The target is the carrier domain-containing protein from a Marinilabiliales bacterium.

Target sequence: MELLINDFISKIENEFDDVAPGSVKPETKFRDHFDWTSVNALVLFSMINVEYNVTLSAEDLHKSVTVEDLFNIIVSKTNNG

Starting antibody Fv, numbered sequentially along each chain: VH: QVQLVQSGAEVKKPGSSVKVSCKASGGTSNNYIISWVRQAPGQGLEWMGWIAAFLDLKNYAQKFQGRVIITADESSNTAYMELNSLKSEDTAVYYCAKLNVGIDSNPDSGPVFVLDIWGQGTMVTVSS VL: DIVLTQTPLSLPVSLGDQASISCRSSQSLVNSKGVSLLHWYLQKPGQSPKLLIYKASNRYSGVPDRFSGSGSGTDFTLKISRVEAEDLGVYFCSQSLQRGQPTFGAGTKLELK

Folding the sequences together gives this model.
């Protein structure tokens, strides 16, 4: 099924209480925008795992800067199974 | 299947430290999130912290902040829990357990954070 | 912290009895998707805890169907339709609404009369 970045953004905004609706853009740098704590990082990893059946690696997280970077990894891993 | 094997029992004096190991083996992936839970004799379960070494993340329960150090060696798939400044009330069995975030991979549920695989436990006795 | 209150703390039974254990939460355990994040663990004598029921009513792999979980929000029940010797031990409820930071009930000891 086609993956849409706006759906991903919506899932992020719904998962994090401290993130205002409409405040997240594809170019948003998630480490600067979110309260980047170990708990919130684990929550982001877990949401992606459950919602997209994708397991990010440490390298995936380290090389990602923006929300769009994360989304592109999700698309890539979904297309290859 | 994933197995968690812990280091052996320890007898410690008050004021000392203990370091318990937890080795994971037998899984298809080495990306484990290891949680630490203790159980004092005849008592319930008390969460202490977790580590996701593959994500460079860890978290401690507020009660243990400043006394607990949780680490991991990814090359040996081993997590460690060190508890400092031991007191008699720290006498307990210390468990490691695997934190499973997507136990049934059901998007309609969202993430489910359960402890699905547990180590055998390590008895730590603190006595003078 | 989310407080989980289990009743009874001790439940003496005869083999073949039906058993019922309650867990009450100090606040709702429902996540944003309407799912109750309440789980049950069994600790048999001399063993580590093992996952029994997750998301209030789902049996973990290998758990016999005589175990059933029910409830939502703040009130949860674990039932055993016919107690067997292997079911003896201490049952703990646990919440995962505080993602990665669980709390546990005090436990219910299922033991022979």
């Amino acid at each position: 099924m086609e993956l849409l970045i706006n759906d991903f953004i919506s899932k992020i905004e719904n998962e994090f209480d401290d993130v205002a609706p409409g405040s997240v853009k594809p170019e948003t740098k998630f480490r600067d925008h979110f309260d980047w704590t170990s708990v919130n990082a684990l929550v982001l990893f877990s949401m992606i795992n459950v919602e997209y059946n994708v397991t990010l690696s440490a390298e995936d997280l380290h090389k990602s800067v923006t929300v769009e970077d994360l989304f592109n990894i999700i698309v890539s891993k979904t297309n290859n199974g | 299947q994933v197995q968690l094997v812990q280091s052996g029992a320890e007898v410690k004096k008050p004021g000392s430290s203990v370091k318990v190991s937890c080795k994971a083996s037998g899984g298809t992936s080495n990306n484990y999130i290891i949680s630490w839970v203790r159980q004092a004799p005849g008592q319930g379960l008390e969460w202490m912290g977790w580590i996701a070494a593959f994500l460079d993340l860890k978290n401690y329960a507020q009660k243990f902040q400043g006394r607990v150090i949780i680490t991991a060696d990814e090359s040996s798939n081993t997590a460690y829990m060190e508890l400092n400044s031991l007191k008699s009330e720290d006498t307990a069995v210390y468990y490691c357990a695997k934190l499973n975030v997507g136990i049934d991979s059901n998007p309609d549920s969202g993430p489910v954070f359960v402890l699905d695989i547990w180590g055998q436990g390590t008895m730590v006795t603190v006595s003078s | 912290d989310i407080v989980l209150t289990q009743t009874p703390l001790s439940l003496p039974v005869s083999l073949g009895d039906q058993a019922s254990i309650s867990c009450r939460s100090s606040q709702s355990l429902v996540n944003s998707k309407g799912v109750s994040l309440l789980h049950w663990y069994l600790q048999k004598p001399g063993q580590s805890p093992k996952l029994l029921i997750y998301k209030a009513s789902n049996r973990y792999s290998g758990v016999p169907d005589r175990f059933s979980g029910s409830g939502s929000g703040t009130d949860f029940t674990l039932k055993i339709s016919r107690v067997e010797a292997e079911d003896l031990g201490v049952y703990f409820c646990s919440q995962s609404l505080q993602r990665g930071q669980p709390t546990f009930g005090a436990g219910t000891k299922l033991e022979l009369k």

Every structure here, and every verdict on binding, comes from computation rather than measurement.

The first mutant, heavy-chain Phe113Asp, shows a decline in predicted affinity from the parent, meaning the best design so far. In CDR-H3, the phenylalanine rests against target Leu42 and Ser46, whereas aspartate finds no lasting partner. A short, charged group is probably a poor neighbour for leucine, since it must shed water with little in return. The parent stays.

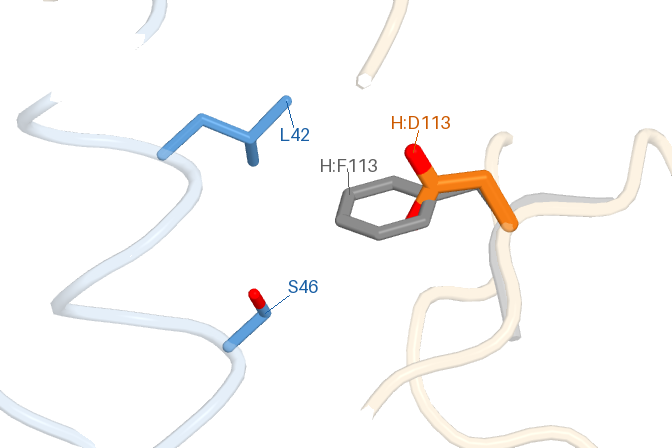
Heavy-chain Phe113Asp beside target Leu42 and Ser46, with the old side chain gray, the new one orange and target residues blue. Throughout, dashed lines are the polar contacts of just the one model drawn; the description keeps to bonds found in a majority of the models.

Predicted binding after heavy-chain Leu55Phe is far worse than the parent's. This CDR-H2 leucine sits against target Phe45, and the new ring keeps that contact while also reaching target Leu56, Ser57 and Leu61. The added contacts do not explain the loss, though a larger, stiffer side chain may fit awkwardly. Leucine is kept.

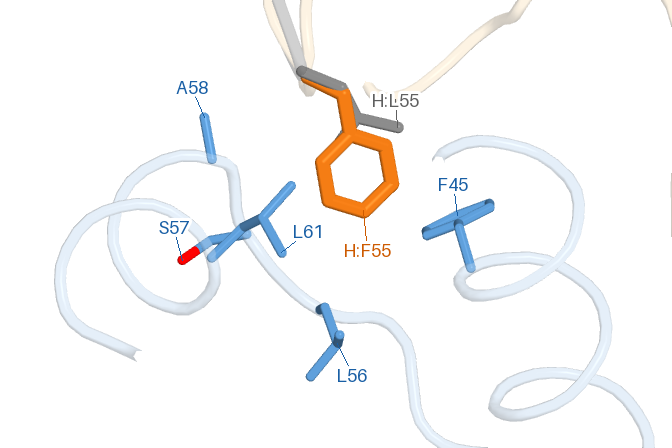
Heavy-chain Leu55Phe with target Phe45, Leu56, Ser57, Ala58 and Leu61.

The model estimates that heavy-chain Phe54Tyr leaves binding about the same. The CDR-H2 ring trades target Phe45 for Thr55, and its backbone forms a hydrogen bond with that of target Ala58. Heavy-chain Asn59 also gains a hydrogen bond to target Ser38. Gains and losses seem to cancel, and the mutant does not replace the parent.

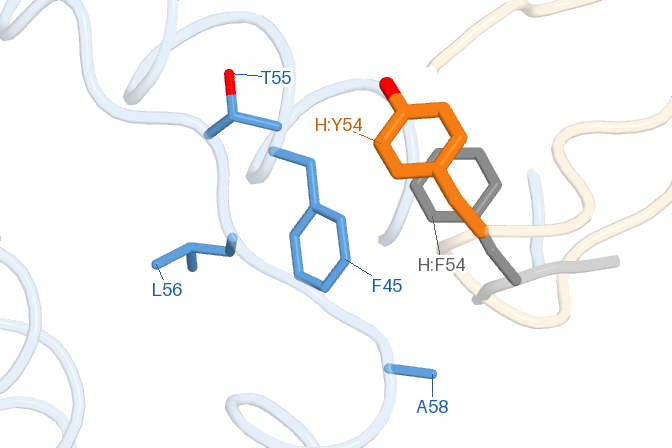
Heavy-chain Phe54Tyr with target Phe45, Thr55, Leu56 and Ala58.

The modelled interaction between the target and the heavy-chain Phe113Gly mutant suffers. The contacts with target Leu42 and Ser46 vanish, as they do with aspartate. Because glycine brings no charge, the shared problem is probably the loss of hydrophobic bulk. Phenylalanine remains.

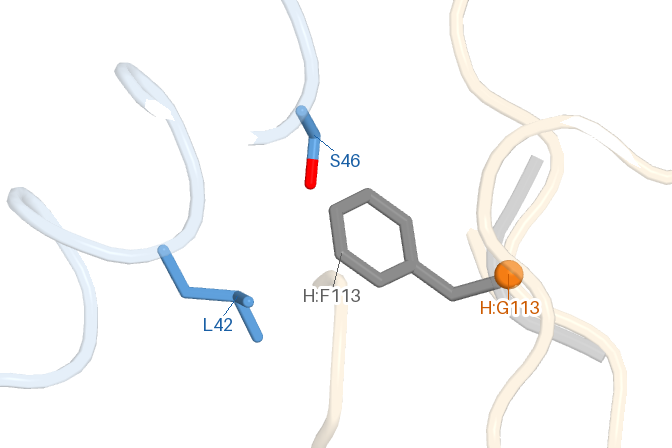
Heavy-chain Phe113Gly with target Leu42 and Ser46.

With heavy-chain Pro111Lys, predicted binding goes down. The CDR-H3 proline touches target Ser46, while lysine stretches across Glu15, Ser46, Met47 and Val50 of the target and forms a salt bridge with the glutamate. Meanwhile, light-chain Lys33 loses its salt bridge to target Glu51, and heavy-chain Phe113 leaves target Ser46. One ion pair thus replaces another, and placing a charge near methionine and valine may carry a cost. The change is dropped.

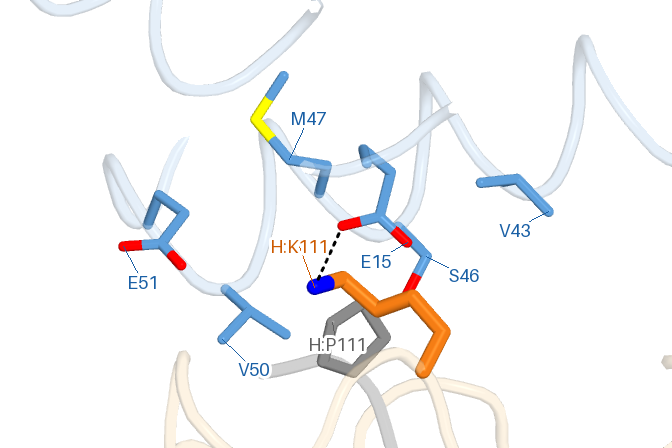
Heavy-chain Pro111Lys with target Glu15, Val43, Ser46, Met47, Val50 and Glu51.

Heavy-chain Asp56Glu brings an improvement in predicted affinity over the parent. The CDR-H2 aspartate has no persistent contact, but glutamate lies against target Ala58 and hydrogen-bonds to target His62. Heavy-chain Pro111 also picks up target Met47. Since the charge is the same, the extra methylene's reach is the likely benefit. This mutant becomes the parent.

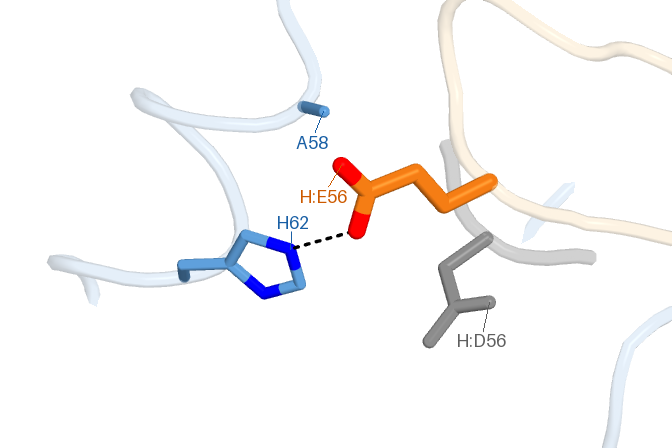
Heavy-chain Asp56Glu with target Ala58 and His62.

After heavy-chain Pro107Leu, computed binding is worse than the parent's. Proline only grazes target Val50 and Glu51, and leucine settles against both, so the contacts do not account for the result. Proline restricts the backbone, and its value here may lie in shaping CDR-H3. It is retained.

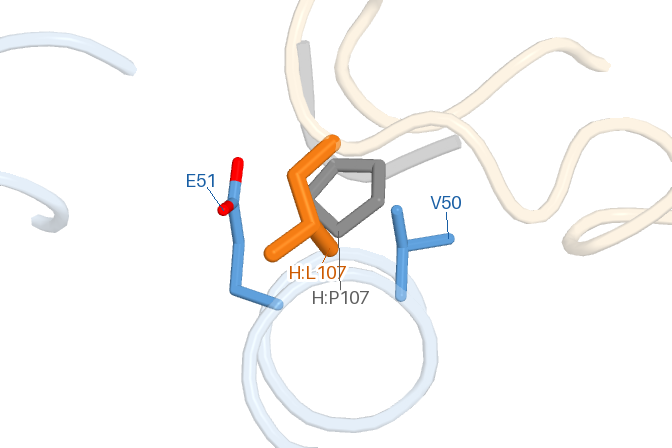
Heavy-chain Pro107Leu with target Val50 and Glu51.

The model estimates that heavy-chain Gly102Val greatly diminishes binding. This CDR-H3 glycine brushes target Val50; valine makes no stable contact, and the antibody shifts on the target. New contacts appear, but heavy-chain Glu56, Lys58 and Pro111 lose theirs with target Ala58, Ser38 and Ser46, respectively. The loop may need glycine's small size or its unusual backbone angles, which a branched valine cannot easily match. The parent stands.

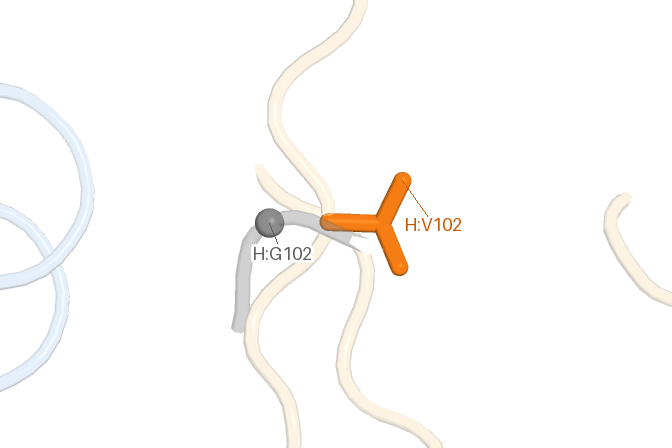
Heavy-chain Gly102Val, with the old binder overlaid on the new pose and no target residue near enough to draw.

When heavy-chain Phe54Tyr and Pro111Leu are made together, the predicted interaction benefits. Tyrosine again exchanges target Phe45 for Thr55 and a backbone hydrogen bond to Ala58. Leucine keeps proline's contacts with target Ser46 and Met47, extends to Glu15, Val43 and Val50, and hydrogen-bonds to that glutamate through its backbone. Elsewhere, heavy-chain Asn31, Ile33 and Trp50 gain contacts, while light-chain Lys33 loses its salt bridge.

Leucine plausibly suits this largely hydrophobic patch better than lysine does. The tyrosine alone is neutral in the earlier parent, which points toward leucine, but the changes could also cooperate. Both pass into the new parent.

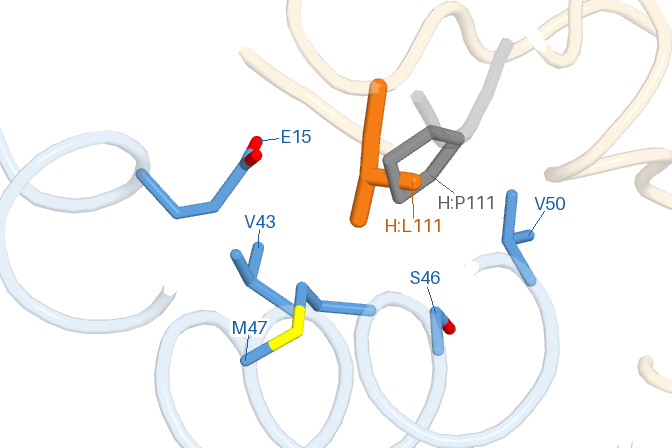
Heavy-chain Pro111Leu with target Glu15, Val43, Ser46, Met47 and Val50.

With heavy-chain Leu111Ser, expected binding drops steeply. Serine only skims target Glu15, Val43, Ser46 and Met47, and it loses both target Val50 and the backbone hydrogen bond. The salt bridge from light-chain Lys33 to target Glu51 returns without making up the difference. This single change supports the idea that leucine's nonpolar bulk matters, and leucine stays.

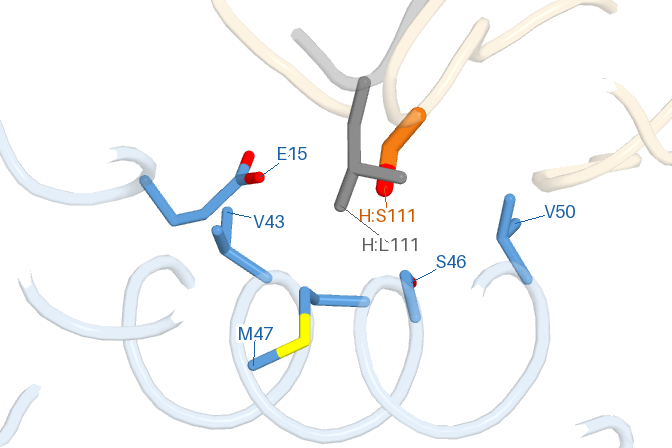
Heavy-chain Leu111Ser with target Glu15, Val43, Ser46, Met47 and Val50.

Heavy-chain Phe113Leu shows no real departure from the parent in predicted affinity. The ring's contact with target Leu42 disappears, while heavy-chain Leu55 gains one with target Ser57. Unlike aspartate or glycine, leucine may retain enough bulk to support the loop. Alternatively, the position may matter less now that heavy-chain Leu111 is present. The parent keeps phenylalanine.

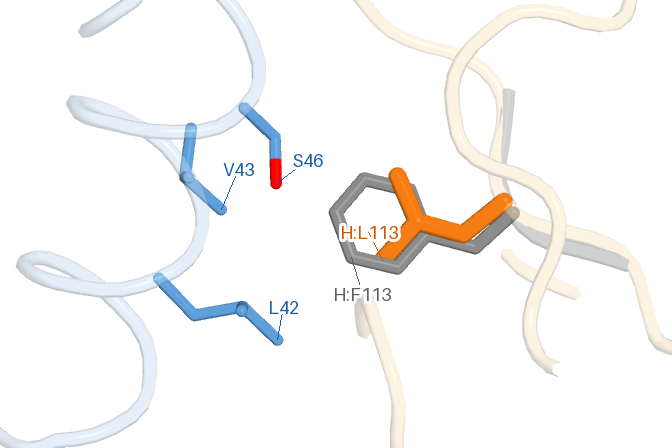
Heavy-chain Phe113Leu with target Leu42, Val43 and Ser46.

Modelled binding after heavy-chain Leu55Thr is worse than the parent's. Both side chains touch target Phe45, so the contacts offer no clear reason. With the larger phenylalanine and the smaller, more polar threonine both losing ground, the site appears to prefer a medium-sized hydrophobic group. The change is set aside.

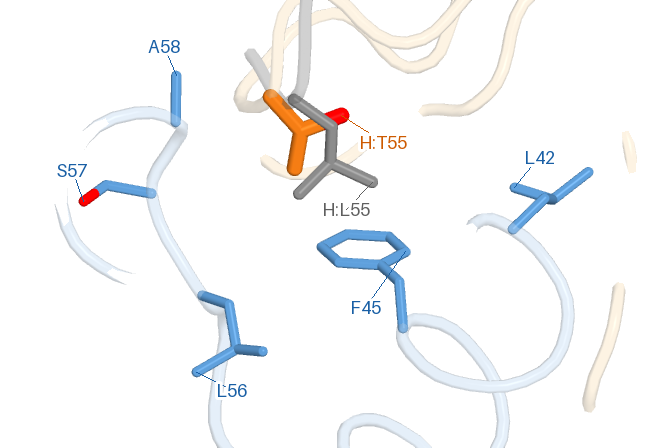
Heavy-chain Leu55Thr with target Leu42, Phe45, Leu56, Ser57 and Ala58.

By the model's estimate, heavy-chain Tyr32Asn and Ile33Val together leave binding essentially unchanged. Neither residue at position 32 of CDR-H1 holds a contact with the target, and valine preserves isoleucine's contact with target Leu42. That may be why the pair is tolerated, although it is not carried forward.

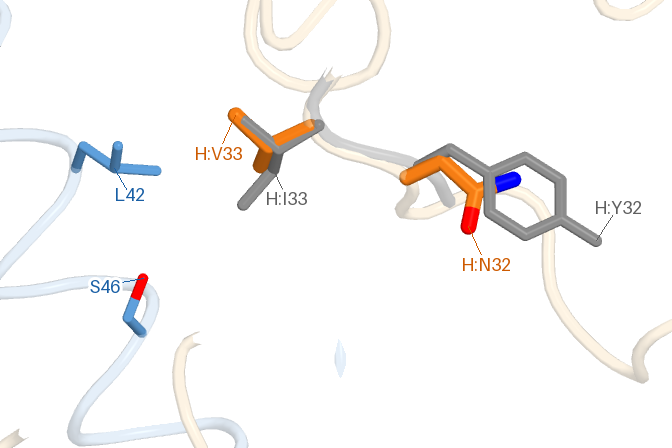
Heavy-chain Tyr32Asn and Ile33Val with target Leu42 and Ser46.

For the mutant combining heavy-chain Lys58Arg and light-chain Arg99Ile, the computed interaction suffers. Heavy-chain position 58 keeps its hydrogen bond to target Ser38, which uses the backbone. In CDR-L3, isoleucine still touches target Val43 and adds Val39, but gives up arginine's salt bridge and hydrogen bond with target Glu15. Heavy-chain Leu111 loses its bond to that glutamate too, as does light-chain Ser32 with target Asp17. The loss of this polar network is the likeliest cause, though neither change is tested alone. Neither is kept.

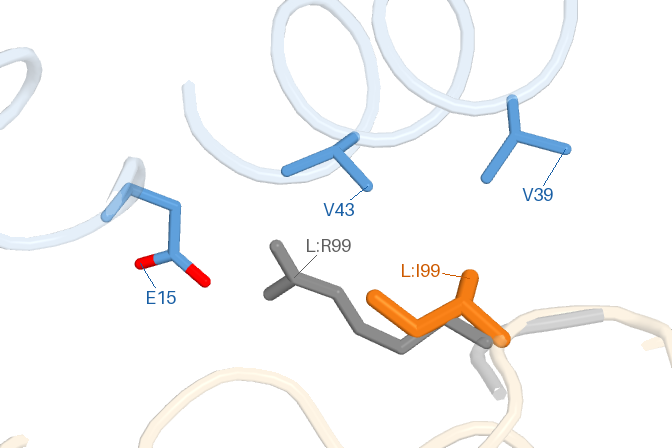
Light-chain Arg99Ile with target Glu15, Val39 and Val43.

With heavy-chain Asn31Thr, predicted binding stays about level. Both small polar residues rest against target Thr55 from CDR-H1, and the loss of packing between light-chain Lys33 and target Asn14 has no evident cost. The parent is unchanged.

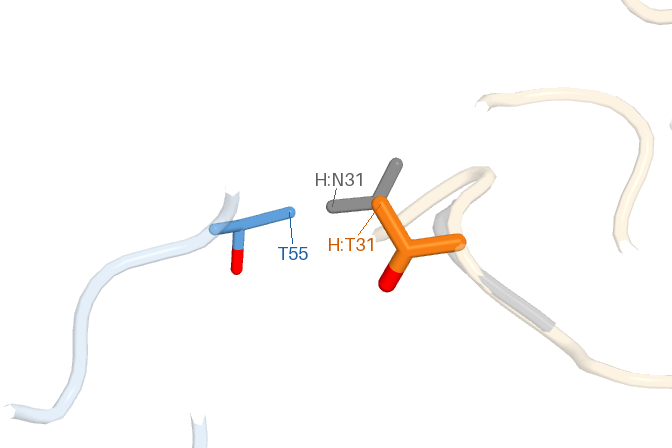
Heavy-chain Asn31Thr with target Thr55.

The best design overall carries heavy-chain Phe54Tyr, Asp56Glu and Pro111Leu. It is predicted to bind far better than the starting antibody, and its interface is modelled with confidence.

Final sequence: VH: QVQLVQSGAEVKKPGSSVKVSCKASGGTSNNYIISWVRQAPGQGLEWMGWIAAYLELKNYAQKFQGRVIITADESSNTAYMELNSLKSEDTAVYYCAKLNVGIDSNPDSGLVFVLDIWGQGTMVTVSS VL: DIVLTQTPLSLPVSLGDQASISCRSSQSLVNSKGVSLLHWYLQKPGQSPKLLIYKASNRYSGVPDRFSGSGSGTDFTLKISRVEAEDLGVYFCSQSLQRGQPTFGAGTKLELK

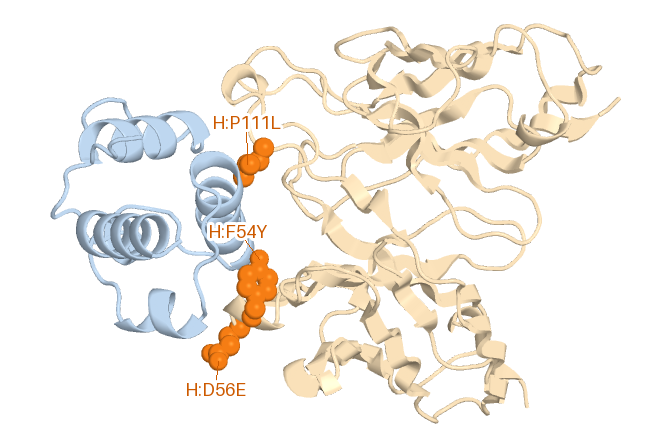
The final complex, with the target pale blue, the binder pale orange and side chains that differ from the start as orange spheres.

Against this target, the predictions favor hydrophobic side chains of fitting size along the helical surface from Leu42 to Val50. On the heavy chain, that means leucine at 111 over target Val43, Met47 and Val50, leucine at 55 against target Phe45, and phenylalanine or leucine at 113. Around this core, they favor polar groups with enough reach: heavy-chain Glu56 beside target Ala58 and, probably, light-chain Arg99 paired with target Glu15. Heavy-chain position 54 accepts phenylalanine or tyrosine, and positions 31 to 33 tolerate the changes tried.

The predictions disfavor lysine or serine at heavy-chain 111, aspartate or glycine at 113, and phenylalanine or threonine at 55. They also favor leaving heavy-chain Gly102 and Pro107 in place, probably to preserve the shape of CDR-H3. A side chain that touches more of the target can still lower predicted binding, so fit and chemistry are better guides than contact alone.